Minibinder variants against Campylobacter jejuni leucyl/phenylalanyl-tRNA--protein transferase

The most distinctive residue of this site is a target glutamate that meets both an arginine and a phenylalanine from the binder's long loop. The target is leucyl/phenylalanyl-tRNA--protein transferase from Campylobacter jejuni subsp. jejuni serotype O:23/36, and the binder has 90 residues, with two helices flanking that loop. Nothing here is assayed: structures and effects on binding are all computed.

Target sequence: MESSNLYSKLLNAPKNAPVFLSQNLEADFIVKAYTFGLFPWTSKPVTWWCPDPRCILIPNQIHIQKNMKKFINLYQIKLDYDFLKLITLCRDTRSQSWIDDEFITTYYKLFTQGYAHSLELYENNELIGGIYGLILGKVFFGESMVSIKKNASKVAMIKLCDLLKPYDFIIDCQVYNQHLEFMGAHNISRKEFLNILKEKCNQESGFKNFKDLIT

Starting binder: MELIKKIIRKALKPLEKIQDGLDDILGILARKNPRFHDDDDPDDDDDDPDDFNDEVSKIRRKIFRILSVPMFYVIEAIFELKDILDELNK

Folding the sequences together gives this model.
Amino acid sequence: MESSNLYSKLLNAPKNAPVFLSQNLEADFIVKAYTFGLFPWTSKPVTWWCPDPRCILIPNQIHIQKNMKKFINLYQIKLDYDFLKLITLCRDTRSQSWIDDEFITTYYKLFTQGYAHSLELYENNELIGGIYGLILGKVFFGESMVSIKKNASKVAMIKLCDLLKPYDFIIDCQVYNQHLEFMGAHNISRKEFLNILKEKCNQESGFKNFKDLIT
Amino acid sequence: MELIKKIIRKALKPLEKIQDGLDDILGILARKNPRFHDDDDPDDDDDDPDDFNDEVSKIRRKIFRILSVPMFYVIEAIFELKDILDELNK
Repeated sequence: MESSNLYSKLLNAPKNAPVFLSQNLEADFIVKAYTFGLFPWTSKPVTWWCPDPRCILIPNQIHIQKNMKKFINLYQIKLDYDFLKLITLCRDTRSQSWIDDEFITTYYKLFTQGYAHSLELYENNELIGGIYGLILGKVFFGESMVSIKKNASKVAMIKLCDLLKPYDFIIDCQVYNQHLEFMGAHNISRKEFLNILKEKCNQESGFKNFKDLIT
Repeated sequence: MELIKKIIRKALKPLEKIQDGLDDILGILARKNPRFHDDDDPDDDDDDPDDFNDEVSKIRRKIFRILSVPMFYVIEAIFELKDILDELNK
């Protein structure tokens, strides 16, 4: 697809449809695709999606339920400590995950290149949950999260928002999810989302290394 | 060029109807299997027993993949036919 036609195709696409197909998942293409709001969803072939509406979470709008106060400080947080273990855990907690070996290999490459990042939660040196995604400019593209211990993924999201709040980030939550709405996420039109990406992906994040956000 | 425009308009009608139907179906399936979600909260009170059935989830994901490919090609056809029609109307 010619780059000049891509925005027109995205703006006129149905709400719940793939825009591209590819045979394989490749790291360099992923980085470019995400700046256009495209994410991969299926394999063999890989389908690339940009849904309408798009669900986003603005970090300072996160809603922290009262019952979360007892969980917020239970777990040790590590950033970019064991990305591979976290993404593997995301795959393994579901009996038939859409996350396959090609996806893990490719997103680990994105991690080694500095595009993919993880926020990991530990209890007694055991990984008990977390969240991973890509950072391009001032956008955190949420990929997956997991809870081994109760509320771990919610704690991970709260901590992520606390860390990103000073830097004027948005969090891409992709497709509407009721649980994310309860945490303060909301829908915007695909057109609004693409305009935000054009602005925010061209900005610097404001930090040199995601790992360093923990002082 | 009036005949060509008429052919294109006739082709677009059934294609757009198929697109609308697949959009509805894929929307339902996407909401049942979101990529980015908190799926491991044991206190989730809206749990449908079928949502935790491994065989149902496997079939649902298979249908999602099966329908996504033809939907892509329907969208491509509609886009290209409309592009031709727009050029002919200049």

Each round makes several substitutions in the incumbent, the best design so far.

1. P34S/D40S/R61F. In the binder's loop, P34 grazes target W41 and N177, and D40 rests on target S147; R61 in helix 2 just reaches target S97. Carrying these, the design is predicted to bind more strongly and becomes the incumbent. Both serines make only light contact, while F61 lies against target Q96, S97 and W98. That aromatic packing is the likeliest contributor, though it is not tested alone.

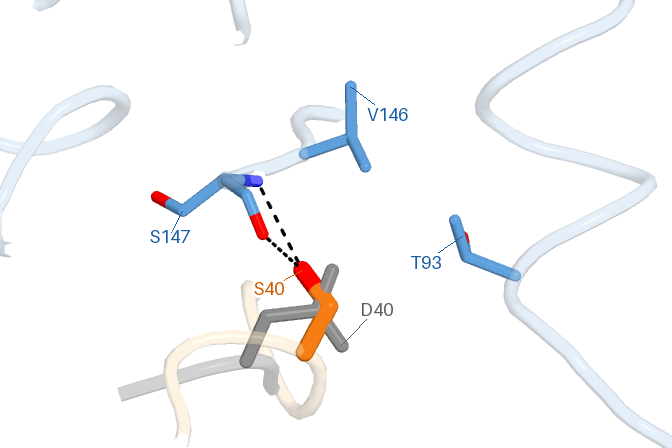
D40S near target T93, V146 and S147, with the old side chain gray, the new one orange and target residues blue. Throughout, dashed lines are the polar contacts of just the one model drawn; the discussion ignores those that don't recur across predictions.

2. H37S/F61T/F72I. Loop residue H37 touches target N177 and H179; on helix 2, F61 covers target Q96 to W98, and F72 target P18 to L21. Compared with the incumbent, this variant's predicted binding is worse. S37 makes a backbone hydrogen bond to target R94 and I72 keeps the old partners, but T61 only brushes target Q96. Losing the ring at 61 plausibly contributes.

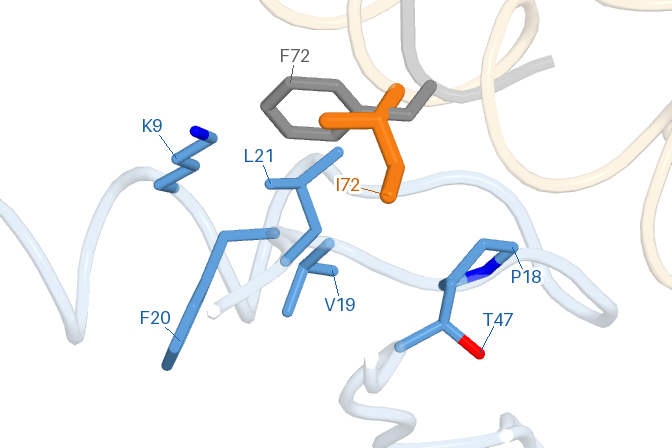
F72I beside target P18, V19, F20, L21 and T47.

3. F36M/H37T/D54H/S68L. Binder F36, next to H37, fills a target pocket lined by I131, G142 to M145, M157, C173 and L180. On helix 2, D54 meets target S95 and S68 target W49. Relative to the incumbent, the set seems to disfavor the modelled complex. M36 loses target I131, M145 and M157, suggesting an underfilled pocket. L68 gains contacts but may crowd binder L26 off target W49.

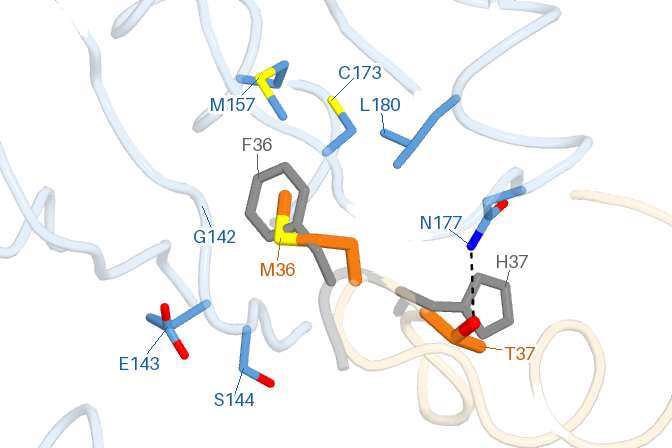
F36M/H37T with target E143, M157, C173, N177 and L180.

4. D54P/R65K/M71Q. Along helix 2, D54 touches target S95, R65 target T42, and M71 target P14, A17 and P18. The prediction: binding holds steady, so the incumbent stays. P54 keeps the backbone hydrogen bond to target S95, K65 keeps its packing, and Q71 only skims target A17. The methionine's nonpolar contacts appear dispensable in this combination.

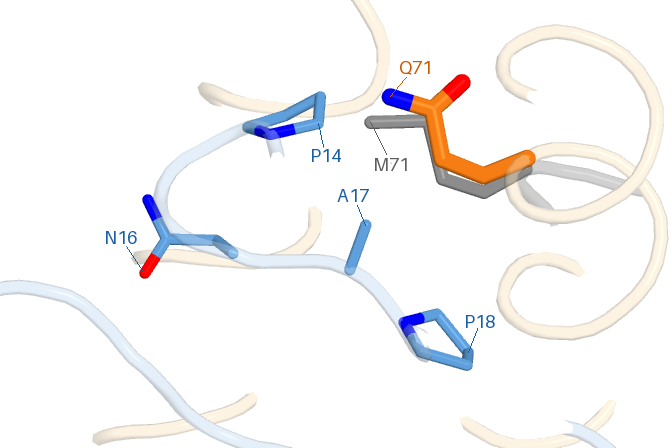
M71Q near target P14, A17 and P18.

5. N33V/F36N/R65L. Loop residue N33 lightly contacts target W41 and W98, F36 occupies the pocket, and R65 leans on target T42. Upon substitution, the complex is predicted to form less readily. V33 settles against target W41 and L65 retains target T42. N36 hydrogen-bonds to the backbone of target C173 but leaves most of the pocket untouched, probably a poor exchange for burying a ring.

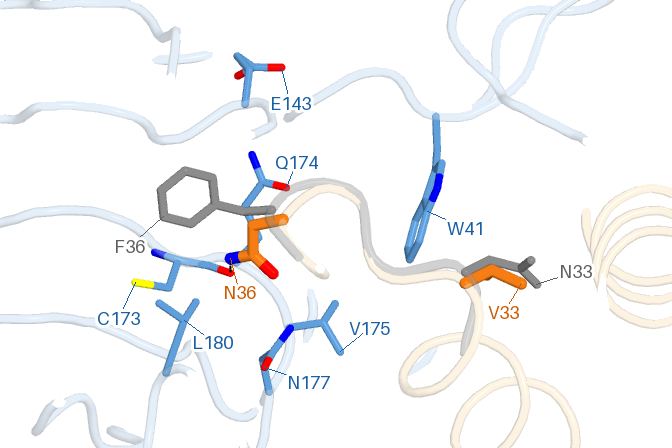
F36N/N33V with target W41, E143, C173 and L180.

6. F36L/S40M/D44N. Besides the pocket phenylalanine, this changes loop residues S40, which grazes target S147, and D44, which hydrogen-bonds to target H179. With these, the modelled binder may well bind just as before, and they are not kept. L36 still reaches target I131 and M145, unlike methionine or asparagine, so a branched hydrophobe may fill the pocket adequately. M40 finds target T93, and N44 preserves the hydrogen bond.

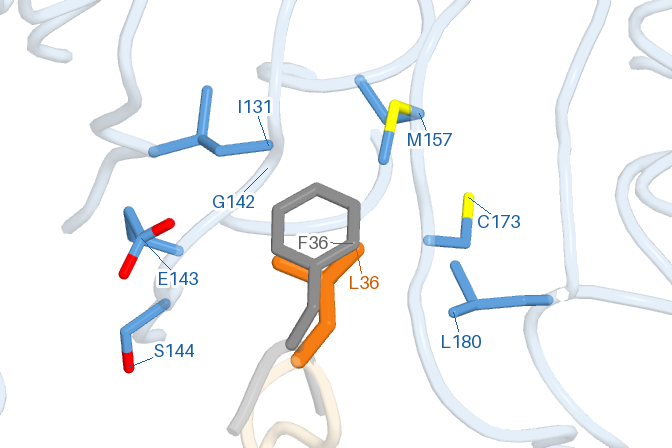
F36L among target I131, E143, M157, C173 and L180.

7. N33P/D45P/D54P. Binder N33 skims target W41 and W98, loop residue D45 has no lasting partner, and D54 sits on target S95. Carrying three prolines, the design is predicted to bind no differently, leaving the incumbent in place. P33 rests on target S97 and W98, while the other two make faint contact. The backbone apparently tolerates proline's restricted geometry at these positions.

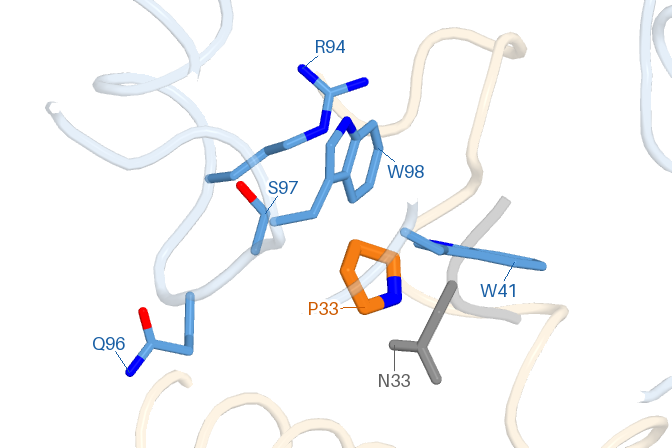
N33P near target W41, S97 and W98.

8. S40F/D54S/K58L/Y73M. Binder S40 is close to target S147; on helix 2, D54 and K58 share target S95, K58 also meets target Q96, and Y73 touches target L21. Set against the incumbent, the variant's computed binding is equivalent, and it is dropped. F40 and M73 have no steady partners, S54 grazes target S95, and L58 keeps target Q96. The lost contacts look peripheral.

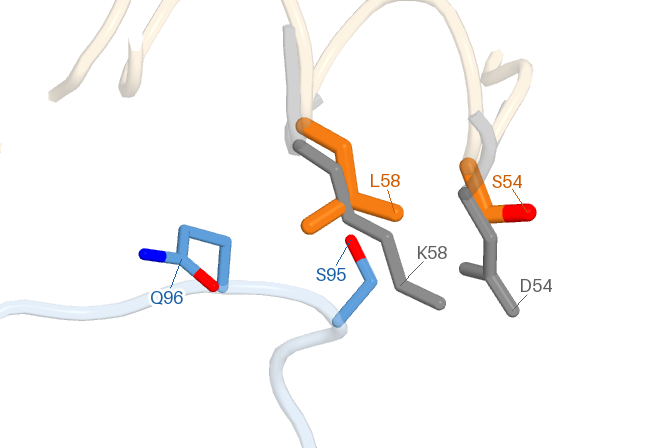
K58L/D54S beside target S95 and Q96.

9. R35H/D44T/K58H/E76W. Loop residue R35 lies among target F39, W41, W98 and Q174 and forms a salt bridge with target E143. D44 meets target H179, K58 target S95 and Q96, and E76 on helix 2 pairs with target K9. Relative to the incumbent, which stays, predicted complex formation seems unaffected. H35 hydrogen-bonds to target W98, E143 and Q174, and W76 lies against target K9, perhaps offsetting the two lost salt bridges.

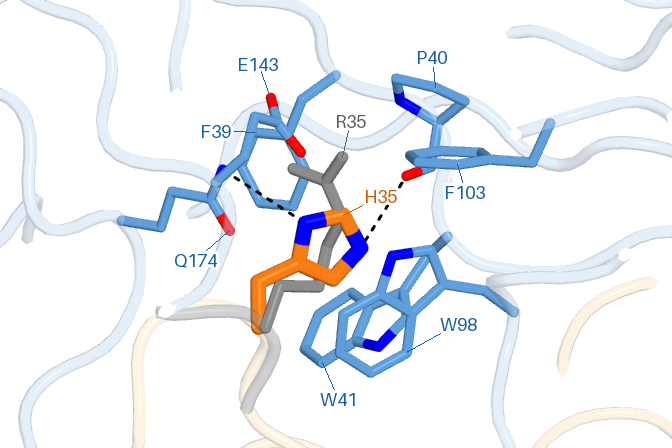
R35H among target W41, W98, E143 and Q174.

10. D46T/D54P/I75V. Loop residue D46 brushes target Q178; on helix 2, D54 contacts target S95 and I75 target P14. The prediction: binding improves, and this becomes the incumbent. The new side chains touch much the same residues, so their contacts do not explain the gain. Binder D39 acquires a salt bridge with target R94, and trimming charge from a very acidic stretch might help.

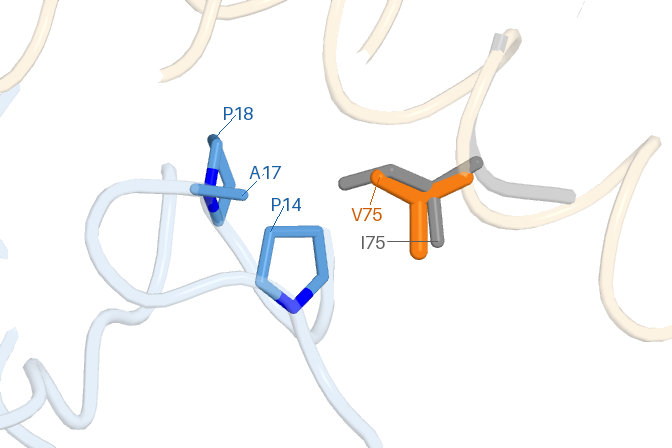
I75V near target P14, A17 and P18.

11. E16K/D23S/D39Y/K90Q. D23 in helix 1 hydrogen-bonds to target K15 and N16, and loop residue D39 pairs with target R94; binder E16 and K90 have no steady partners. With these, the design is expected to bind just as before, so nothing carries forward. S23 still bonds to target N16 and Y39 lies along target R94, which may make the two acids replaceable.

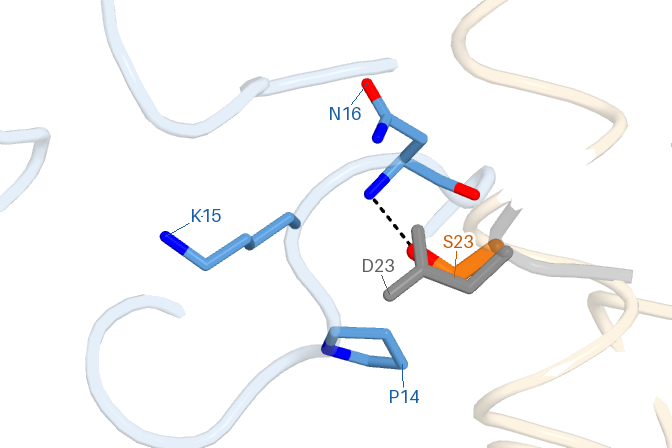
D23S beside target P14, K15 and N16.

12. R35Y/F36S/D39Y. These loop residues supply, respectively, the salt bridge to target E143, the pocket ring and the salt bridge to target R94. Upon substitution, the modelled complex forms less readily. S36 touches only target E143, while Y35 and Y39 both shift to target H179. Since D39Y is tolerated in round 11, the emptied pocket and displaced residue 35 are the likelier causes.

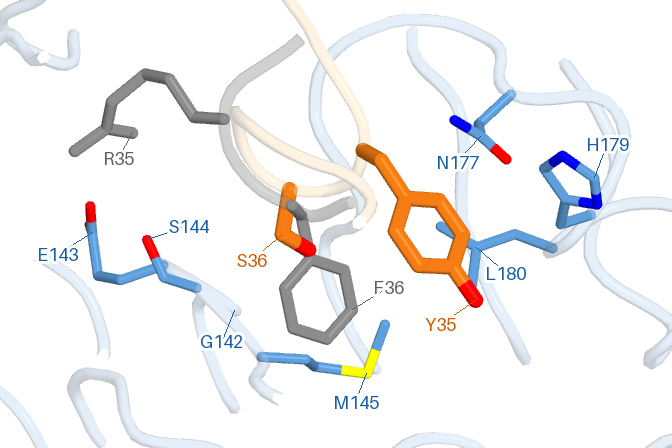
F36S/R35Y with target E143, M145, H179 and L180.

13. N33V/D44V/S57Q/R65K. The backbone of binder N33 bonds to target W41, and D44 now only grazes target H179. On helix 2, S57 skims target S95 and R65 touches target T42. Carrying these, the design is predicted to be a slightly stronger binder and becomes the incumbent. V33 keeps its bond and Q57 has no steady contact. V44 rests on target H179 and K65 bonds to the backbone of target S43; either could provide the small gain.

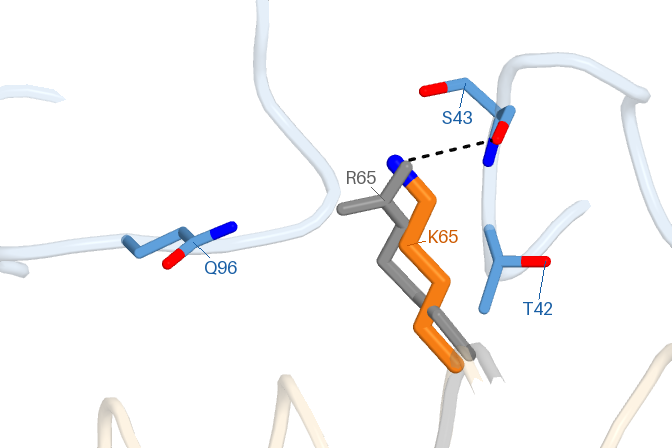
R65K near target T42, S43 and Q96.

14. V44F/F64I/S68I. Binder V44 sits on target H179; on helix 2, F64 spans target W41, T42 and W49, and S68 adjoins that same W49. Compared with the incumbent, the variant's predicted binding is far worse. F44 adds target K154 and I68 adds target P18 and T47, but I64 retains only target W41, and binder L26 leaves target W49. Disturbed packing around these tryptophans is the probable cause.

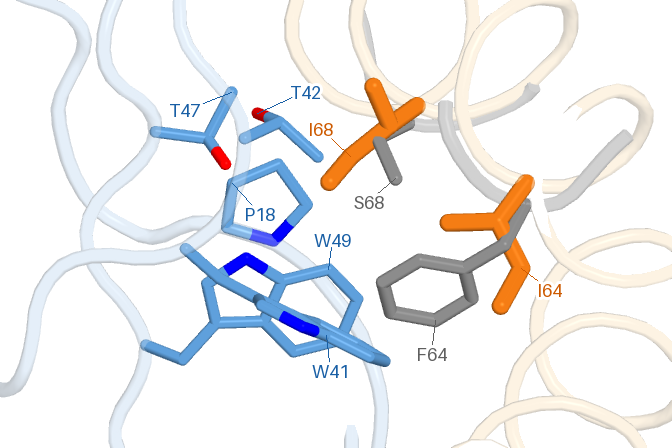
S68I/F64I with target W41, T42, T47 and W49.

15. D38V/F64N/S68I. Loop residue D38 hydrogen-bonds to target S147 and S153, while F64 and S68 share target W49. Relative to the incumbent, the set seems to strongly disfavor the modelled complex. V38 forfeits both bonds, N64 merely grazes target W98, and I68 packs as in round 14. Both rounds combine S68I with loss of F64, so those effects cannot be separated.

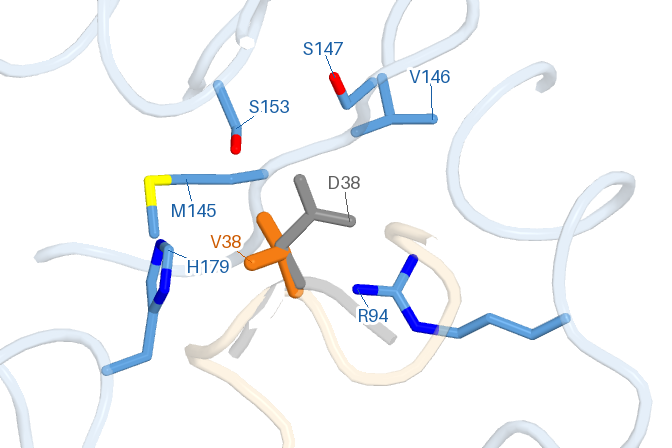
D38V among target M145, S147, S153 and H179.

16. R35L/D39W/T46K/P54Y. Binder R35 and D39 form salt bridges with target E143 and R94, T46 brushes target Q178, and the P54 backbone bonds to target S95. The prediction: binding holds steady, and the incumbent stays. Both bridges go, but L35 lies against target W98 and I99, and Y54 against target S95. Nonpolar packing may compensate, especially since burying charges carries a desolvation cost.

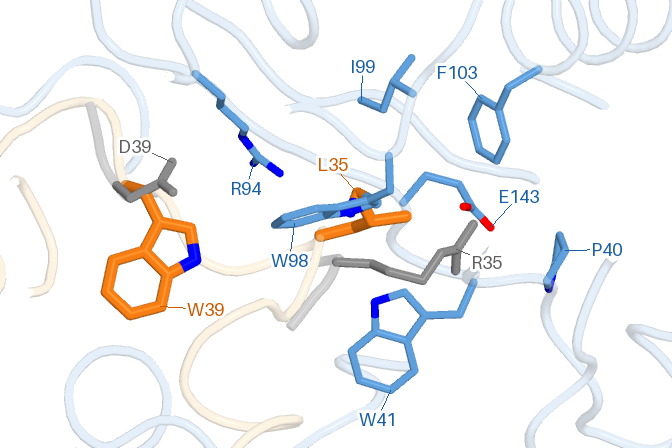
R35L/D39W near target R94, W98, I99 and E143.

17. D47N/F64L/F72N. Loop residue D47 skims target Q178, F64 spans target W41, T42 and W49, and F72 covers target P18 to L21. With these, the modelled binder may well bind less avidly. N47 changes little, and L64 keeps both tryptophans but loses target T42. N72 bonds to the backbone of target P18 and V19, yet an amide probably suits this nonpolar patch poorly.

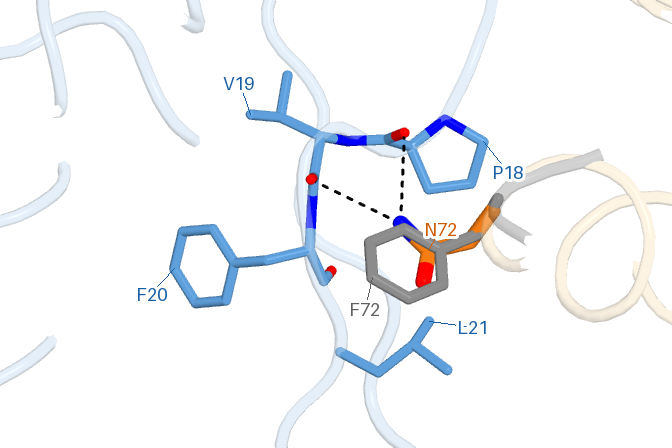
F72N beside target P18, V19, F20 and L21.

The best design overall comes from round 13. It carries N33V/P34S/D40S/D44V/D46T/D54P/S57Q/R61F/R65K/I75V and is predicted to bind far better than the start, with a confidently modelled interface.

Final binder: MELIKKIIRKALKPLEKIQDGLDDILGILARKVSRFHDDSDPDVDTDDPDDFNPEVQKIRFKIFKILSVPMFYVVEAIFELKDILDELNK

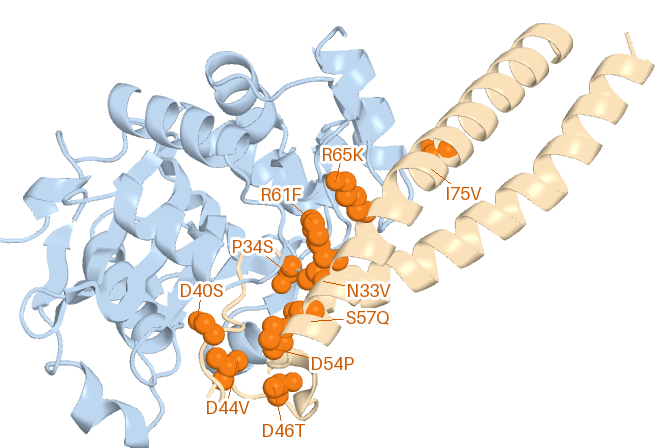
The final complex, with the target pale blue, the binder pale orange and side chains that differ from the start as orange spheres.

Because substitutions always come in groups, what this target wants at each position is an inference. The predictions favor a substantial hydrophobe at binder position 36, phenylalanine or possibly leucine, in the pocket around target I131, M145 and L180. On helix 2 they favor three phenylalanines: F61 against target Q96 to W98, F64 across target W41 and W49, and F72 on target P18 to L21. Position 68 seems best left small, and aspartate at 38 is worth keeping for its bonds to target S147 and S153.

Salt bridges look more negotiable, since variants lacking those of binder R35, D39 or E76 can hold level. What the predictions disfavor is methionine or a small polar residue at 36, removing the rings at 61, 64 or 72, and a bulky branched side chain at 68, even when it adds contacts of its own.